Researcher: The target is a DUF1877 domain-containing protein from Cyanophyceae: MAHKAYAFDWKAFEQDELFIILPRSLECDDVLSLVRYIQLHYAQLKDPYEGEPLDETWQEILENKDVHEYADFTLTRFYDPDRDLGIGEEWIEIDESLSECNRSILLGFPLCSKNNVFDPGRMGSYFQTPERVLDSLRNVRELKIDALESFQTLLEDCSQRRLGLYVTF

The starting binder is a nanobody: EVQLVESGGGVVQPGGSLRLSCVASRITYKLYFMAWYRQTPGNQRDWLATIAYNGSSFYADSVKGRFTVSRDNAKNTVYLQMNSLRPEDTALYYCRDDLFNYWGQGTLVTVSS

Predicted complex (target, then binder):
Amino acid sequence: MAHKAYAFDWKAFEQDELFIILPRSLECDDVLSLVRYIQLHYAQLKDPYEGEPLDETWQEILENKDVHEYADFTLTRFYDPDRDLGIGEEWIEIDESLSECNRSILLGFPLCSKNNVFDPGRMGSYFQTPERVLDSLRNVRELKIDALESFQTLLEDCSQRRLGLYVTF
Amino acid sequence: EVQLVESGGGVVQPGGSLRLSCVASRITYKLYFMAWYRQTPGNQRDWLATIAYNGSSFYADSVKGRFTVSRDNAKNTVYLQMNSLRPEDTALYYCRDDLFNYWGQGTLVTVSS
């Protein structure tokens, strides 16, 4: 179980049509809107696991073909799967020693409704806005935990570039 | 510290209308997604409508065409206009900040003849 974290362009996401398509698709099980989105944009999308750019045969690599899998692909428009700066497998040990408040600064907020939360890996997926990143950075610096060095570097970069964060397992 | 307060509930006859408000205070961030839910005794809260910061919205089938969600970002307020009310719309109505999982206390709507 590895904590993966990426710089996420929340501002671009907020201005994109996906910003409404995604929560609606999760709430209403609207697979077709996500399929159409990928069909329109696949040249700008990547495989979230391997980081390889998609081409016109992108449907052949999907297995589950549910709302979460399609959404997982659409989000790669706003982060680079090849640039993981998460805590990695040391997450397990750190998670066991943290309070709930401190735990949440290493994660973020889930996306969308109480009853169908975006979770393509079924182990948790979380976001932070640029404003939340500032708060998380301050708190991580106060923890002074060596294992968080790479994650702190990511937060510093996101803070400077006014980017958000995507955290997944 | 964030506080959501619903208002506008009351008693109306079938076919009537009500307008609910949800005012957010002590916020330091954008209310990216706000939603309305309702709850009847002994049941879970049912989702009704969601509205994004830019005004885009979507609805549950049970209320589509009868309910309209809107927002005033300058006032940090979200509204639910309820028309053609039916007895089955009787419930406690909540607003929710979906991303940060904050709930209001609810406002009661009773539709009865």
């Amino acid at each position: 179980m590895a904590h993966k974290a990426y710089a996420f362009d929340w501002k671009a996401f907020e201005q994109d049509e996906l910003f409404i398509i995604l929560p609606r698709s999760l709430e209403c099980d609207d697979v077709l809107s996500l399929v159409r989105y990928i069909q329109l944009h696949y040249a700008q999308l990547k495989d979230p696991y391997e980081g390889e750019p998609l081409d016109e045969t992108w449907q052949e690599i999907l297995e589950n073909k549910d709302v979460h899998e399609y959404a997982d692909f659409t989000l790669t428009r706003f982060y680079d799967p090849d640039r993981d700066l998460g805590i990695g497998e040391e997450w397990i040990e750190i998670d066991e020693s943290l309070s709930e408040c401190n735990r949440s600064i290493l994660l973020g907020f889930p996306l969308c409704s109480k009853n169908n939360v975006f979770d393509p890996g079924r182990m948790g997926s979380y976001f932070q806005t640029p404003e939340r990143v500032l708060d998380s950075l301050r708190n991580v610096r106060e923890l002074k935990i060596d294992a968080l060095e790479s994650f702190q570097t990511l937060l510093e970069d996101c803070s400077q570039r006014r980017l958000g964060l995507y955290v997944t397992f | 510290e964030v506080q959501l307060v619903e208002s506008g509930g009351g008693v109306v006859q079938p076919g009537g209308s009500l307008r609910l408000s949800c005012v957010a205070s002590r916020i330091t961030y954008k209310l990216y997604f706000m939603a309305w839910y309702r709850q009847t005794p002994g049941n879970q809260r049912d989702w009704l409508a969601t509205i994004a910061y830019n005004g885009s919205s979507f609805y549950a089938d049970s209320v589509k065409g009868r309910f309209t969600v809107s927002r005033d970002n300058a006032k940090n307020t979200v509204y639910l206009q309820m028309n053609s009310l039916r007895p089955e719309d009787t419930a406690l109505y909540y607003c929710r900040d979906d991303l940060f999982n904050y709930w209001g206390q609810g406002t009661l709507v009773t539709v009865s003849s």

How does it sit?

Modeller: Structures and binding effects alike are computer predictions, not measurements. Numbering runs sequentially along each chain, with no antibody scheme.

In the binder's CDR1, K30 forms a salt bridge with target E14, while Y32 and F33 cover a helical patch around target W10, F19 and P23. CDR2 lies along target F19 to E27, and framework W47 meets target E27 and C28. CDR3 reaches a target loop bearing F109, L111 and K114.

Researcher: What does S56G in CDR2 do?

Modeller: It ranks better and becomes the running best. Serine rests against target I20, whereas glycine hardly reaches it. Losing contact does not explain a gain, though glycine's flexible backbone may help the loop settle.

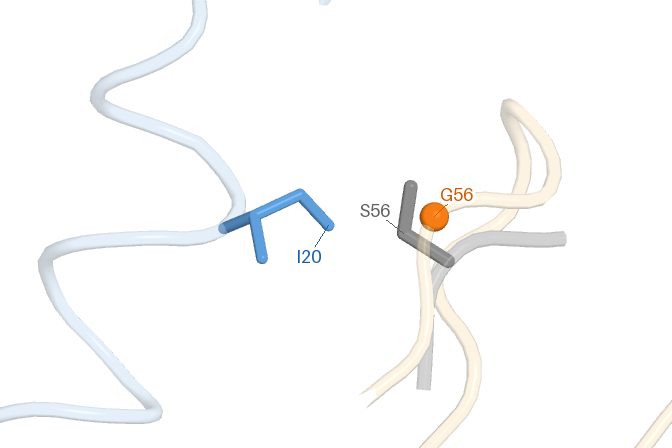
S56G beside target I20, with the old side chain gray, the new residue orange and target residues blue. These views use one predicted model apiece and draw its polar contacts as dashes; some don't hold up in repeat predictions, and the text doesn't count them.

Researcher: And F33H in CDR1 with L99I in CDR3?

Modeller: That mutant ranks far worse and is dropped. F33 lies against target F19, P23 and L111, and L99 against target F109 and L111, but the mutant cannot be placed reliably. Polar histidine may suit this greasy surface poorly, or isoleucine's branching may spoil the fit.

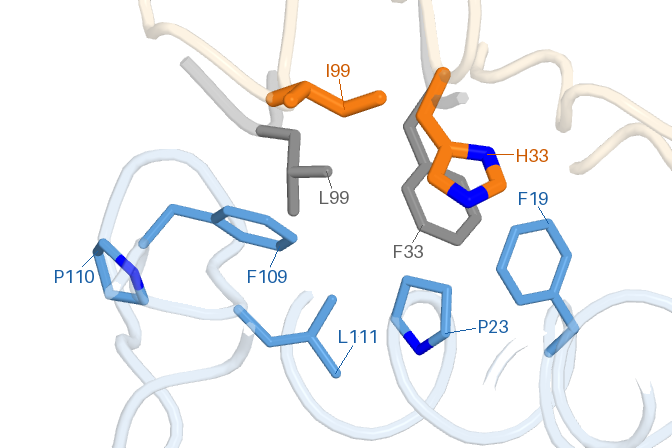
F33H and L99I laid onto the earlier pose, near target F19, P23, F109 and L111.

Researcher: What about Y32I in CDR1 with D98H in CDR3?

Modeller: The modelled interaction gets stronger, and both carry forward. I32 keeps tyrosine's packing against target W10 and F19, but gives up target E14, T129 and the hydrogen bond to W10. Where D98 only grazes target C112, H98 hydrogen-bonds to that residue's backbone through both its own backbone and its side chain. Binder Y37 also gains a hydrogen bond to target E27, and binder R96 trades packing against target K114 for a bond to the S113 backbone. This mutant alone cannot apportion the credit.

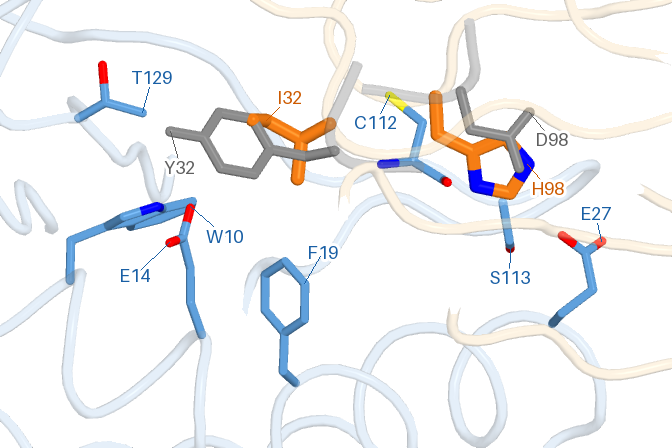
Y32I and D98H with target W10, F19, E27, C112 and S113.

Researcher: How do A52E in CDR2 and R96N in CDR3 fare?

Modeller: They rank far worse, so neither stays. A52 touches target F19 and R96 bonds to the backbone of target S113, while the mutant has no dependable pose. A larger, charged glutamate may fit badly beside F19, and asparagine may be too short to replace arginine.

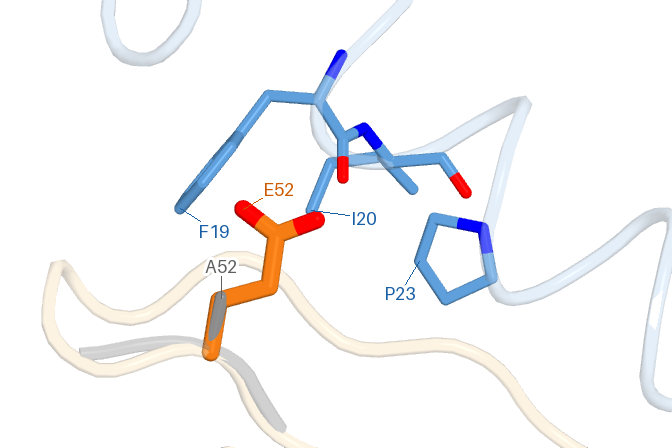
A52E laid onto the earlier pose, beside target F19, I20 and P23.

Researcher: What happens with the reversion I32Y alone?

Modeller: It is predicted to bind more weakly, so the running best keeps I32. Tyrosine adds target E14 and T129 to isoleucine's contacts with W10 and F19, but its original hydrogen bond does not return, and binder Y37 loses its bond to target E27. The larger ring may shift the binder unfavorably in this background.

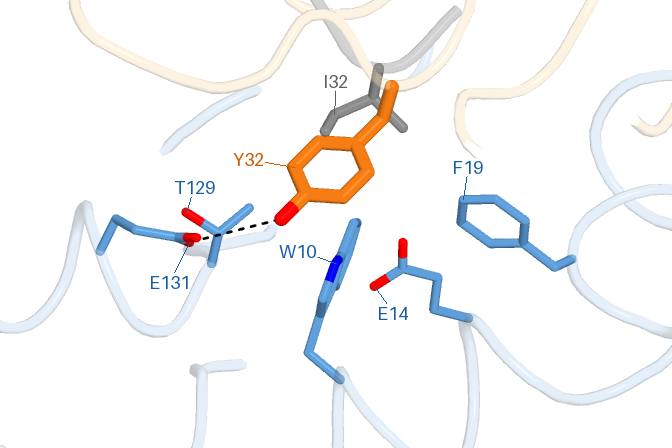
I32Y among target W10, E14, F19, T129 and E131.

Researcher: And F33Y in CDR1?

Modeller: This one is predicted to bind more tightly and becomes the running best. The ring still sits against target F19, P23 and L111, and the added hydroxyl bonds to the backbone of F19. Tyrosine seems to suit a hydrophobic site with a polar backbone group within reach.

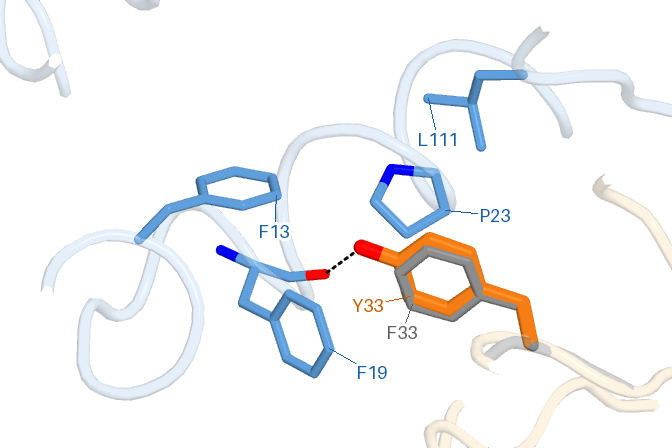
F33Y with target F13, F19, P23 and L111.

Researcher: What about I32Y together with F100G in CDR3?

Modeller: The pair ranks better, and both are kept. Y32 again extends its contacts to target E14 and T129, while G100 all but leaves target F109, which phenylalanine lies against. Binder Y29 moves from target R132 and D135 toward T129, and binder W47 and F58 pick up target K114 and E27, respectively. Since I32Y alone ranks worse, removing the bulky F100 may let the binder reseat, although Y33 is also new since that comparison.

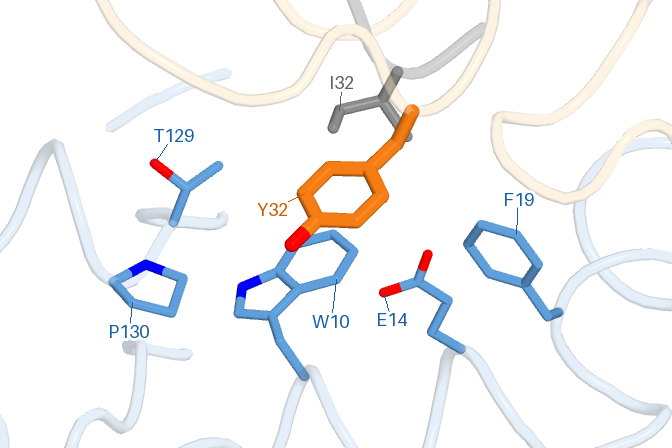
I32Y with target W10, E14, F19, T129 and P130.

Researcher: What does Y29A in CDR1 do?

Modeller: The modelled interaction gets weaker, and Y29 stays. Tyrosine spans target F109, T129 and E131, whereas alanine makes no lasting contact. Binder R96 also loses its bond to target S113, and binder H98 its backbone pairing with target C112, suggesting that a long side chain here helps steady CDR3.

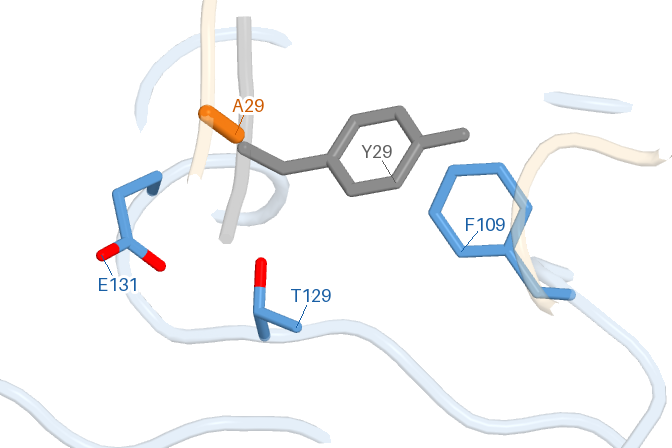
Y29A near target F109, T129 and E131.

Researcher: And L99V in CDR3?

Modeller: It ranks worse and is set aside. Leucine reaches target W10, F109 and L111, but valine reaches only F109, and binder Y29 slips off target F109 and T129. Valine is hydrophobic too, but probably too short to fill this space.

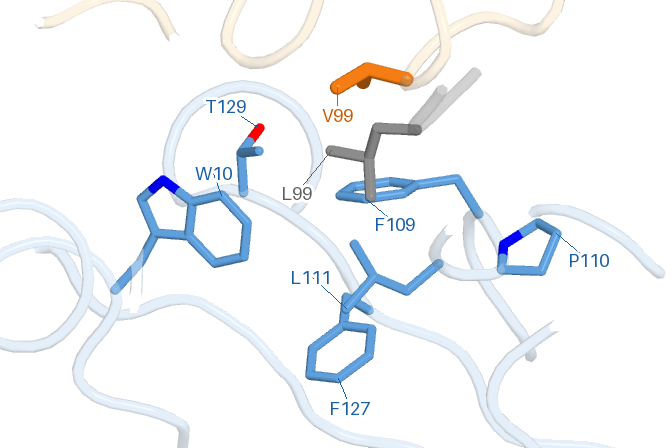
L99V among target W10, F109, P110, L111, F127 and T129.

Researcher: How about Y29R with K30L, both in CDR1?

Modeller: Predicted binding is about the same, so the running best stands. R29 covers target F109, T129 and E131 as tyrosine does, plausibly using its long aliphatic stem. L30 gives up the salt bridge to target E14 and only brushes target E131. New contacts may compensate: binder L99 meets target F127, and binder G100 forms a backbone hydrogen bond with target P110.

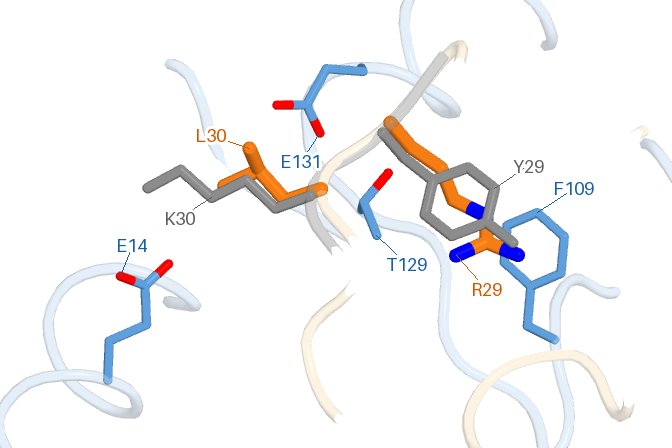
Y29R and K30L with target E14, F109, T129 and E131.

Researcher: What comes of Y29L with Y33N in the same loop?

Modeller: The mutant ranks far worse, and both tyrosines stay. Y29 lies on target F109, T129 and E131, and Y33 on target F19, P23 and L111; their replacements cannot be located with confidence. Small, polar asparagine probably cannot stand in for the ring, but leucine may share the blame.

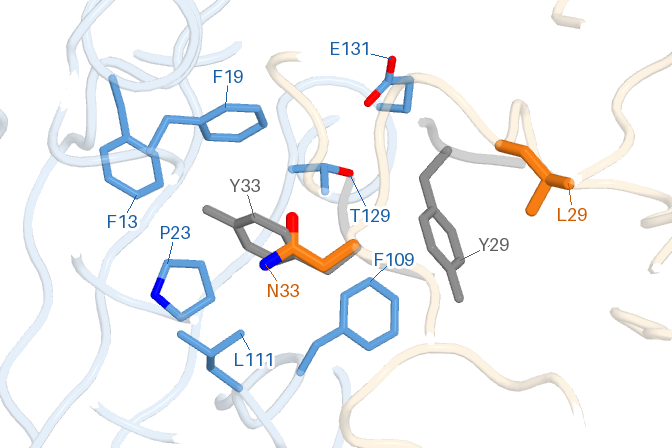
Y29L and Y33N laid onto the earlier pose, near target F19, P23, F109, L111 and E131.

Researcher: And F58K in CDR2 with R96N in CDR3?

Modeller: Predicted binding is far weaker, and neither is kept. F58 lies across target P23, R24 and E27, and R96 bonds to target S113, but no trustworthy pose emerges for the mutant. Lysine lacks the flat ring and could be repelled by target R24. R96N appears in both this loss and the one with A52E, which makes it suspect without isolating it.

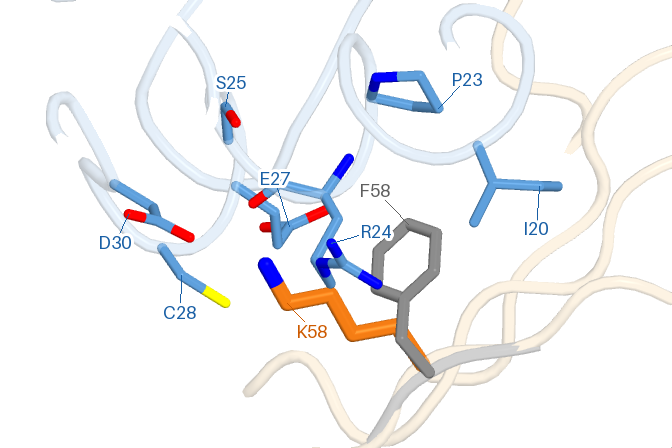
F58K laid onto the earlier pose, near target I20, P23, R24 and E27.

Researcher: What about Y32K in CDR1 with Y53H in CDR2?

Modeller: They rank far worse and are discarded. Y32 contacts target W10, E14, F19 and T129, while Y53 only skims E14 and F19. The mutant's placement is uncertain. Putting a charge against the target's aromatic rings is a plausible cause, though Y53H cannot be cleared.

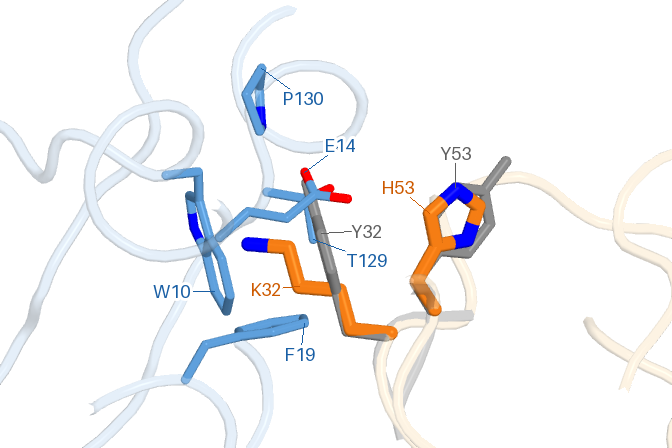
Y32K and Y53H laid onto the earlier pose, near target W10, E14, F19 and T129.

Researcher: What does Y33M do alone?

Modeller: The modelled interaction gets much weaker, so Y33 remains. Methionine still touches target F19 and P23, but loses L111 and the hydrogen bond to the F19 backbone. Binder K30 loses its salt bridge and binder Y29 some of its packing, and gains such as a bond from binder Y32 to target W10 do not make up the difference. Hydrophobicity alone appears insufficient here.

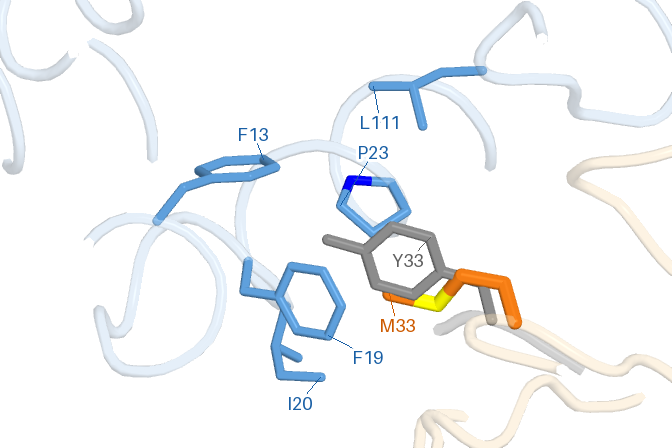
Y33M with target F13, F19, I20, P23 and L111.

Researcher: And Y33F with F58I?

Modeller: That combination ranks far worse, leaving the running best unchanged. There is no reliable pose to inspect. Phenylalanine lacks the hydroxyl that bonds to target F19, and isoleucine may cover target P23, R24 and E27 less well than a ring. Earlier designs dock with F33, so F58I or the combination probably accounts for the size of the drop.

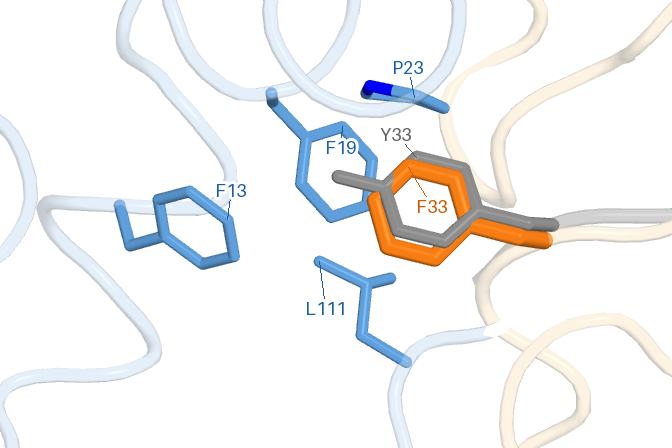
Y33F with target F13, F19, P23 and L111.

Researcher: How do Y32W in CDR1 and G100K in CDR3 fare?

Modeller: The mutant is predicted to bind more weakly and is not kept. W32 meets target W10, E14, F19 and T129 just as tyrosine does, and K100 leans on target F109, which glycine scarcely reaches. However, binder Y29 loses target F109 and T129, and binder K30 loses its salt bridge to target E14. Added bulk at either position may displace these neighbors.

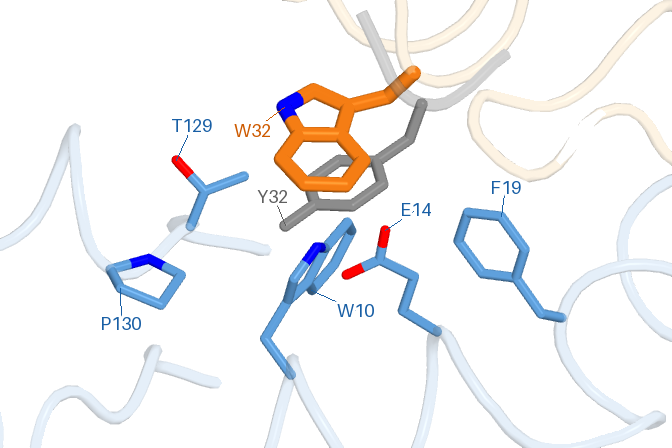
Y32W with target W10, E14, F19, T129 and P130.

Researcher: What about Y29F in CDR1?

Modeller: It ranks far worse, so tyrosine stays. Y29 rests on target F109, T129 and E131, whereas the mutant has no credible pose. The contacts do not explain this: only a hydroxyl is removed, it has no modelled hydrogen bond to the target in the running best, and even alanine costs less.

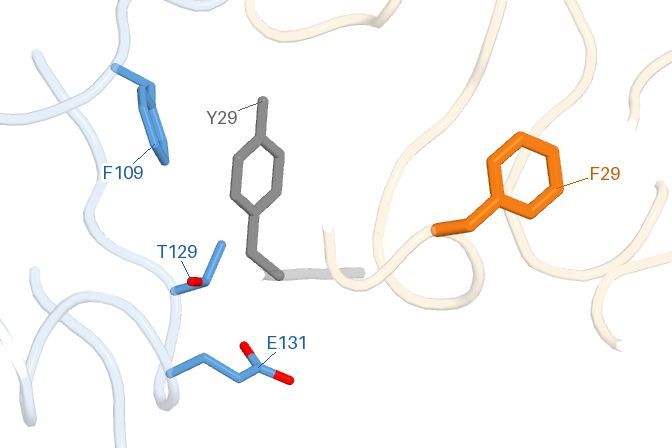
Y29F laid onto the earlier pose, near target F109, T129 and E131.

Researcher: Which design is best overall?

Modeller: The one carrying S56G, D98H, F33Y and F100G, with position 32 back at tyrosine. It ranks far better than the start, and its interface is predicted with confidence. Its sequence is: EVQLVESGGGVVQPGGSLRLSCVASRITYKLYYMAWYRQTPGNQRDWLATIAYNGGSFYADSVKGRFTVSRDNAKNTVYLQMNSLRPEDTALYYCRDHLGNYWGQGTLVTVSS

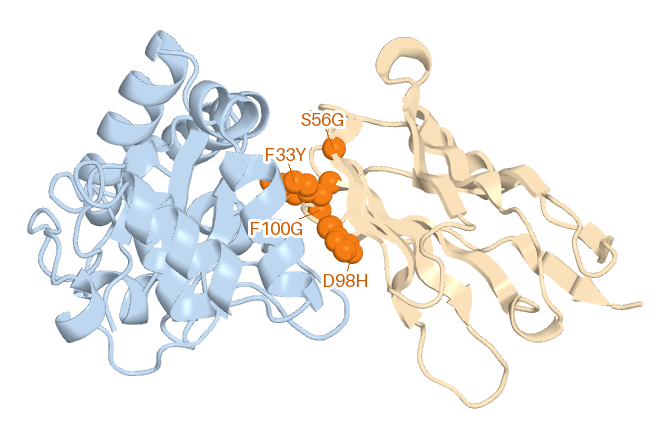
The final complex, with the target pale blue, the binder pale orange and side chains that differ from the start as orange spheres.

Researcher: So what does this target want from a binder?

Modeller: The predictions favor well-fitted cover of the hydrophobic surface formed by target W10, F19, P23, F109 and L111, along with hydrogen bonds to the target's backbone. On the binder, single mutations give the clearest evidence: tyrosine at 33 for its ring and hydroxyl, leucine at 99 for its reach, glycine at 56, and tyrosine at 29, although arginine is tolerated there alongside K30L.

Paired mutations point less firmly to a small residue at 52, an aromatic ring at 58, glycine at 100, and R96 and H98 to engage the backbone of target S113 and C112. Binder position 32 takes isoleucine or tyrosine depending on its surroundings, and the K30 salt bridge appears replaceable.

The predictions argue against removing the ring at 33, shortening 99, or putting alanine or phenylalanine at 29. More tentatively, they disfavor charges at 32, 52 and 58, asparagine at 96, and extra bulk at 32 and 100 together.